# Reshaping a nanobody's interface with a RidA family protein

The target was a bacterial RidA family protein: MAKEQVVSSGAPAPLGPYSQAIKSNGFIFVSGQLAIDPAEGILKSESVHKDTKLILDNISAILEAAGSSLEKTVKFTVYLKNIDDMKFVNEAFEERLPGVKPARSAVAVAALPKNASVEIEAVAEG

The starting binder was a nanobody (VHH): EVQLVESGGGLVQPGGSLRLSCAASGFTFKKYPMSWVRQAPGKGLEWVATIDHDGSTTDYVDSVQGRFTISRDNAKKSLYLQMNSLRAEDTAVYYCARDRTLINGKPVEYDKRGQGTLVTVSS

Modelled complex:
Amino acid sequence: MAKEQVVSSGAPAPLGPYSQAIKSNGFIFVSGQLAIDPAEGILKSESVHKDTKLILDNISAILEAAGSSLEKTVKFTVYLKNIDDMKFVNEAFEERLPGVKPARSAVAVAALPKNASVEIEAVAEG
Amino acid sequence: EVQLVESGGGLVQPGGSLRLSCAASGFTFKKYPMSWVRQAPGKGLEWVATIDHDGSTTDYVDSVQGRFTISRDNAKKSLYLQMNSLRAEDTAVYYCARDRTLINGKPVEYDKRGQGTLVTVSS
């Protein structure tokens, strides 16, 4: 099957030459999301816990537009400025996805776009 | 309140041209992809064309490809449809739509709010 671009107005518009998500062969590949308020288009830098919850909401909006859901995610990759913030990411995941246990990687990076504290990408079933 | 106001329709002969306009208000126009949809007499809604939020990507139904051009002006909060080489089967009420979800460039969820503008292509 040809790959399909997904566009949702419920998530931040792309800030460069990429798609919010691509559907292909039964999977949905969601681009890395920052804690950007989709209505304002501005990065929020409140706390890693709140930022992660906003990121998950943005991913959820994209997946719902593609006919899927956040609960159908099979893999998350978490990029952090500070690995010590992983505990706040875990708290947000437990609140938003209780009992859902997707594959997950988490790493610290030298920098993130817009000087963000956390970025998350996802792959979900269709 | 979201408002979409279509204009520019009229009576035209086959082979002629028309330019439709849609004035948008009550929302952040530049955030949304926009579409034209049409309804021929006694028929359901048919998607015609889509333009993404910044105008960089456009998509068309096959029957109008090469004849119609969708465009937008985000500063004026306006959407346009240039219709050339019009045919009798293009006769319809044309509506602009604010898209909420696109799959492969086609709207699957959208807001149709205006009264539309009638295009009649007839000898």

The site centered on the target's E4–S8 strand and the loop residue S9, with A13, P14, the P38–G41 loop and helix residue A65 around them. From the binder's third binding loop, CDR3, R100, L102 and N104 formed backbone-to-backbone hydrogen bonds with target S9, V7 and Q5, respectively.

Numbering is sequential along each chain, not by an antibody scheme, and residues are the binder's unless marked as the target's. All structures and outcomes were computed, not measured in experiments. Each step was built on, and compared with, the working design, meaning the best one so far.

## Step 1: K31→M, H53→L, R100→S

For these changes, the predicted binding verdict was unfavorable. K31 had hydrogen-bonded to the backbone of target S9, which methionine's side chain cannot do, while H53 had rested against target A13 and P14. The variant could not be placed reliably, leaving the cause open.

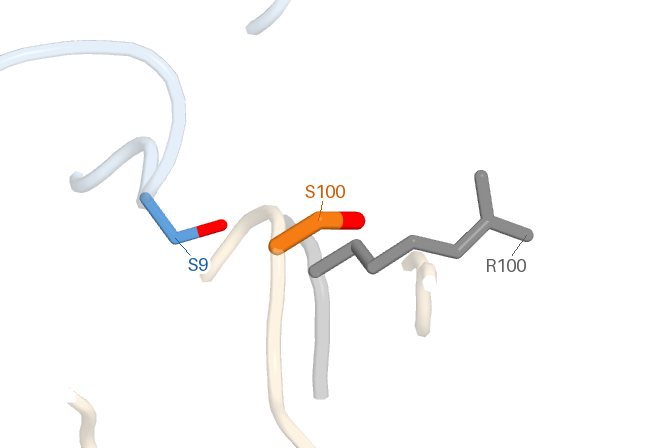
R100→S near target S9, with the old side chain gray, the new one orange and the target blue. The close-ups each come from a single predicted structure, whose polar contacts are dashed; the description keeps to bonds found in a majority of the models.

## Step 2: H53→M, T101→W

Once this pair was introduced, the modelled interaction weakened. T101 had sat against target A65, where tryptophan may be too bulky, though no dependable structure emerged to check that.

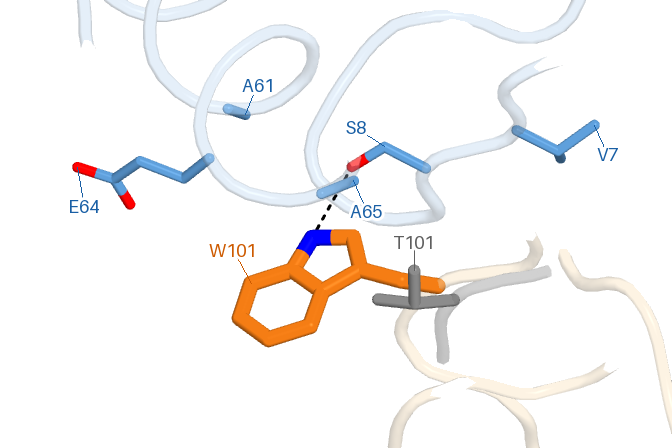
T101→W with target V7, S8, A61, E64 and A65.

## Step 3: H53→Y, D99→W, N104→Y

These three large aromatics made for a worse predicted binder. D99 had only grazed target S9, and N104 had lain against target E4. Crowding is plausible, but the new contacts were uncertain.

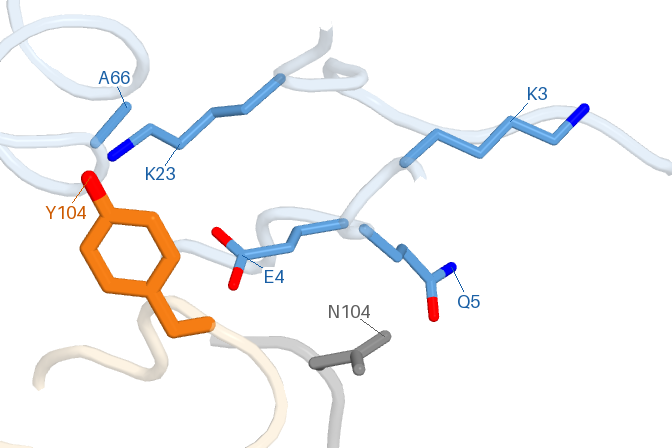
N104→Y overlaid on the earlier pose, near target K3, E4 and Q5.

## Step 4: R100→S, L102→D

The computed verdict on this pair was unfavorable. L102 had made hydrophobic contact with target V7, a poor partner for charged aspartate. That explanation is tentative, since R100 also changed and the binding geometry was unresolved.

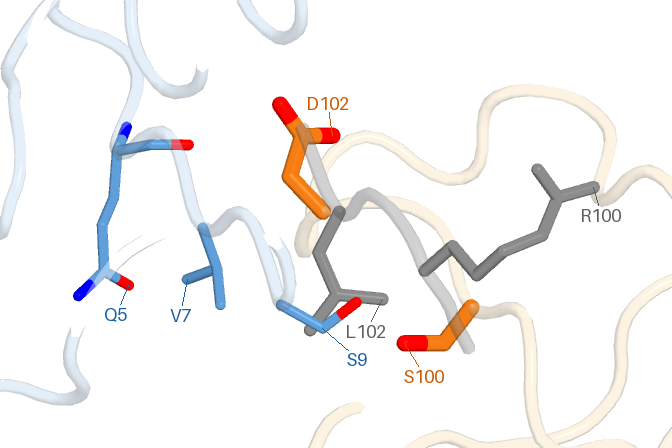
L102→D and R100→S overlaid on the earlier pose, with target Q5, V7 and S9.

## Step 5: D99→E, T101→V

With these changes in place, predicted binding weakened. One lengthened an acidic side chain near target S9, and the other removed a hydroxyl beside target A65. Without a trustworthy pose, the contacts could not explain the loss.

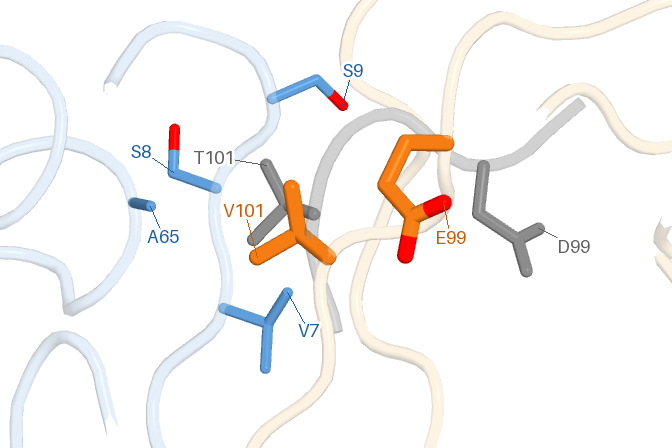
D99→E and T101→V with target V7, S8, S9 and A65.

## Step 6: R100→K, N104→D

This pair gave a worse modelled binder, so the start remained the working design. Aspartate at 104 could have been repelled by target E4, although the variant's placement was too uncertain to tell.

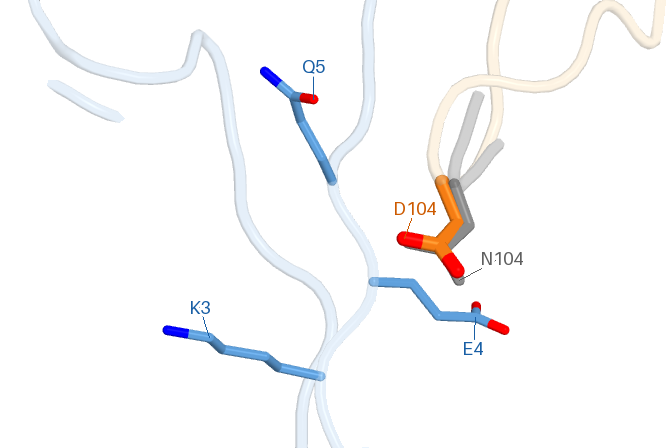
N104→D with target K3, E4 and Q5.

## Step 7: K31→F, T101→V

Here the predicted verdict was strongly favorable, and both changes entered the working design. Position 31 traded its hydrogen bond to target S9 for packing against target A13, A39, E40 and G41. Small residues such as alanine and glycine leave surfaces that a flat ring can approach closely.

V101 touched target A65, as threonine had. The new contacts suggest F31 mattered more, but neither change was tested alone.

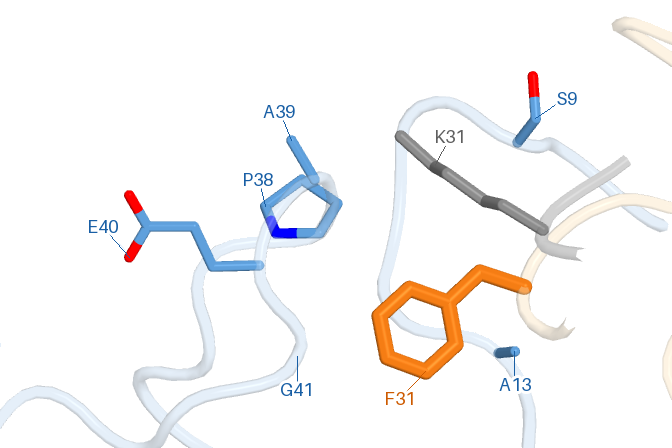
K31→F with target S9, A13 and P38–G41.

## Step 8: F31→K, H53→R

Once these positive side chains went in, the computed interaction weakened sharply. K31 merely brushed target A39, losing the ring's broad contact. R53 still met target A13 but lost histidine's packing and hydrogen bond with target P14. Long, charged side chains seemed to suit this patch less well than rings.

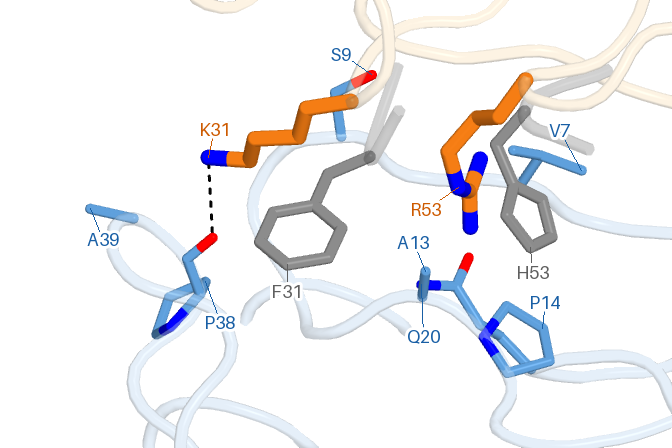
F31→K and H53→R near target A13, P14, P38 and A39.

## Step 9: R100→S, V101→I

This combination made for a far worse predicted binder, with no reliable pose. Isoleucine may have crowded target A65. Serine can in principle keep the backbone bond to target S9, but a longer side chain might help the loop hold its shape.

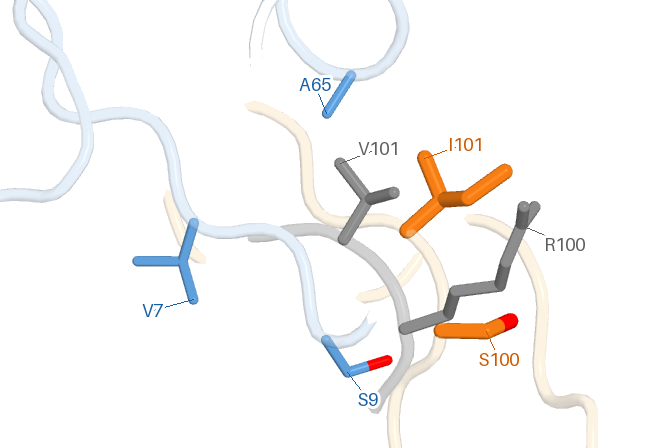
V101→I and R100→S overlaid on the earlier pose, with target V7, S9 and A65.

## Step 10: R100→S, L102→N

The modelled verdict on these changes was strongly unfavorable. Both original residues had paired with the target's backbone, and polar asparagine probably replaced leucine poorly against target V7. The new arrangement could not be established.

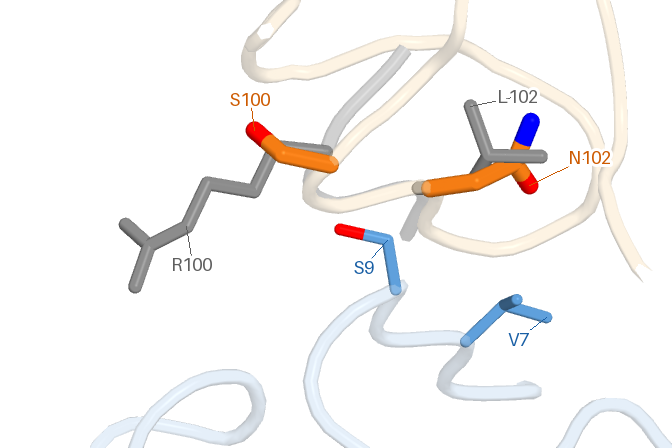
L102→N and R100→S with target V7 and S9.

## Step 11: T28→V, F31→Y, Y32→N

After these CDR1 changes, predicted binding weakened. V28, lacking threonine's hydroxyl, lost a hydrogen bond to the backbone of target A39. Y31 gained one to the backbone of target E40 and still packed against target E40 and G41, but no longer A13 or A39. N32 scarcely reached target S9, where tyrosine had rested. The new bond apparently did not repay those losses.

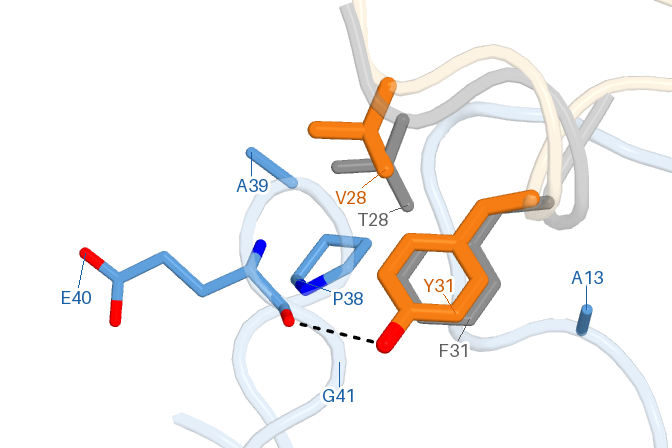
F31→Y and T28→V with target A13 and P38–G41.

## Step 12: F31→K, H53→R, R100→F

These changes produced a far worse computed binder, whose placement was uncertain. The step 8 pair presumably again cost contacts around target P14 and A39–G41, and phenylalanine at 100 did not rescue it.

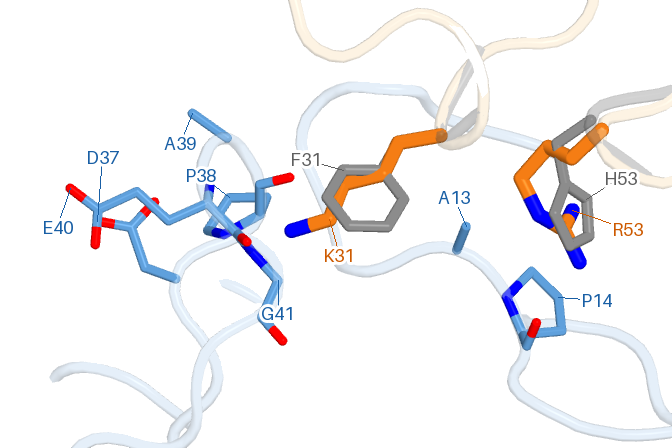
F31→K and H53→R overlaid on the earlier pose, with target A13, P14 and D37–G41.

## Step 13: Y32→F, L102→Y, N104→S

The predicted verdict on this trio was strongly unfavorable. Y32 had contacted target S9, L102 had fitted against target V7, and N104 had made two hydrogen bonds to target Q5. A bulkier 102 or shorter 104 could disturb the strand pairing, but no credible pose showed whether they did.

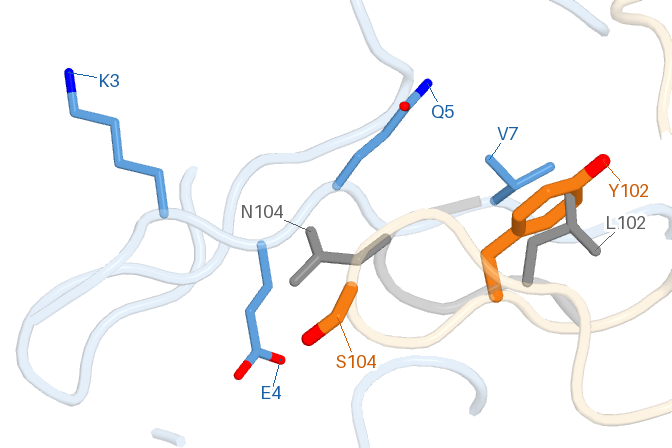
L102→Y and N104→S with target K3, E4, Q5 and V7.

## Step 14: D52→F, D99→V, R100→K

Once these changes were introduced, the modelled interaction strengthened, and all three were kept. D52 had made no consistent contact, whereas F52 reached target Q5. The V99 backbone hydrogen-bonded to target S9, and K100 kept arginine's backbone bond to that serine while adding another. Either the extra packing or the extra bonds could explain the gain.

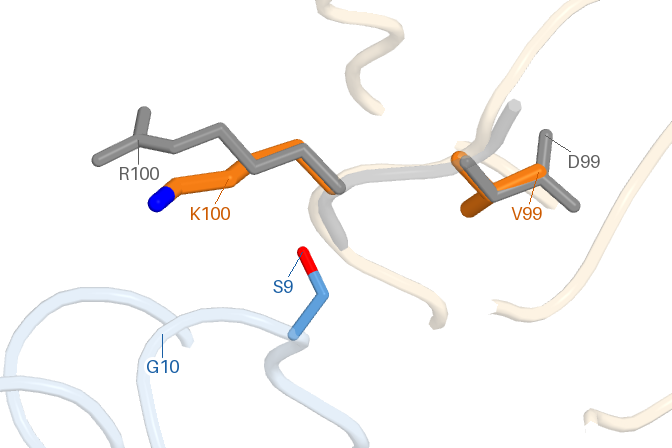
R100→K and D99→V with target S9 and G10.

## Step 15: F31→Y, H53→A, L102→G

This set made for a far worse predicted binder. Alanine removed the ring that had met target A13 and P14, while glycine removed the side chain facing target V7 and may have loosened CDR3. The new contacts, including those of Y31, remained unresolved.

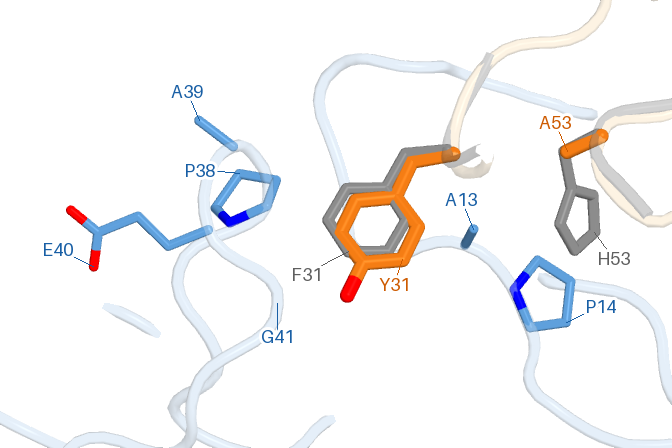
F31→Y and H53→A overlaid on the earlier pose, with target A13, P14 and P38–G41.

## Step 16: Y32→W, V99→D

The computed verdict on this pair was favorable, and both were kept. W32 lay against target S9 as tyrosine had, and the restored D99 kept valine's backbone bond to it, while K100 lost its extra bond. Tryptophan's broader ring may have packed better, but the contacts did not clearly explain the gain.

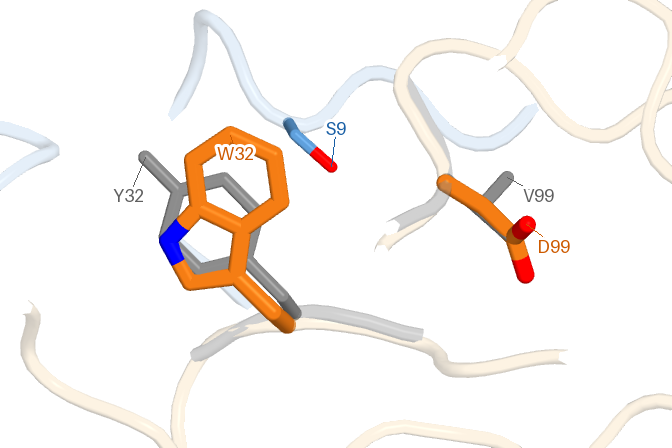
Y32→W and V99→D with target S9.

## The resulting design

The best design overall came from step 16: EVQLVESGGGLVQPGGSLRLSCAASGFTFKFWPMSWVRQAPGKGLEWVATIFHDGSTTDYVDSVQGRFTISRDNAKKSLYLQMNSLRAEDTAVYYCARDKVLINGKPVEYDKRGQGTLVTVSS

It differed from the start by K31→F, Y32→W, D52→F, R100→K and T101→V. Its interface was modelled with confidence, and its predicted binding was far better.

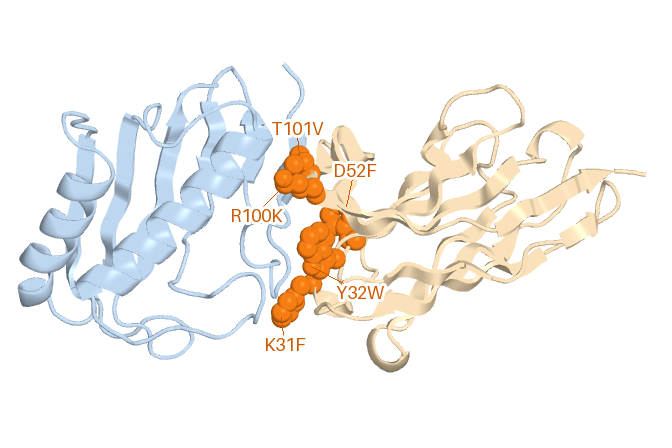
The whole complex, with the target pale blue, the binder pale orange and side chains that differ from the start as orange spheres.

## What this target wants

The predictions favored a CDR3 paired with target S9, V7 and Q5 through the backbones of positions 100, 102 and 104. Along it, they favored nonpolar side chains of moderate size: V101 against target A65, L102 against target V7, and the never-varied I103 against target E4 and V6. Position 100 did best with lysine or arginine, and 104 with asparagine, while 99 could make its backbone bond as aspartate or valine.

Around that strand, the predictions favored rings: F31 against target A13 and A39–G41, W32 on target S9, F52 on target Q5 and V7, and H53 on target A13 and P14. T28 added a hydrogen bond to target A39.

Every variant that replaced H53, L102 or N104, gave up F31, put serine at 100 or enlarged 101 was predicted to bind worse. Those are the changes to avoid, bearing in mind that each was tested only alongside others.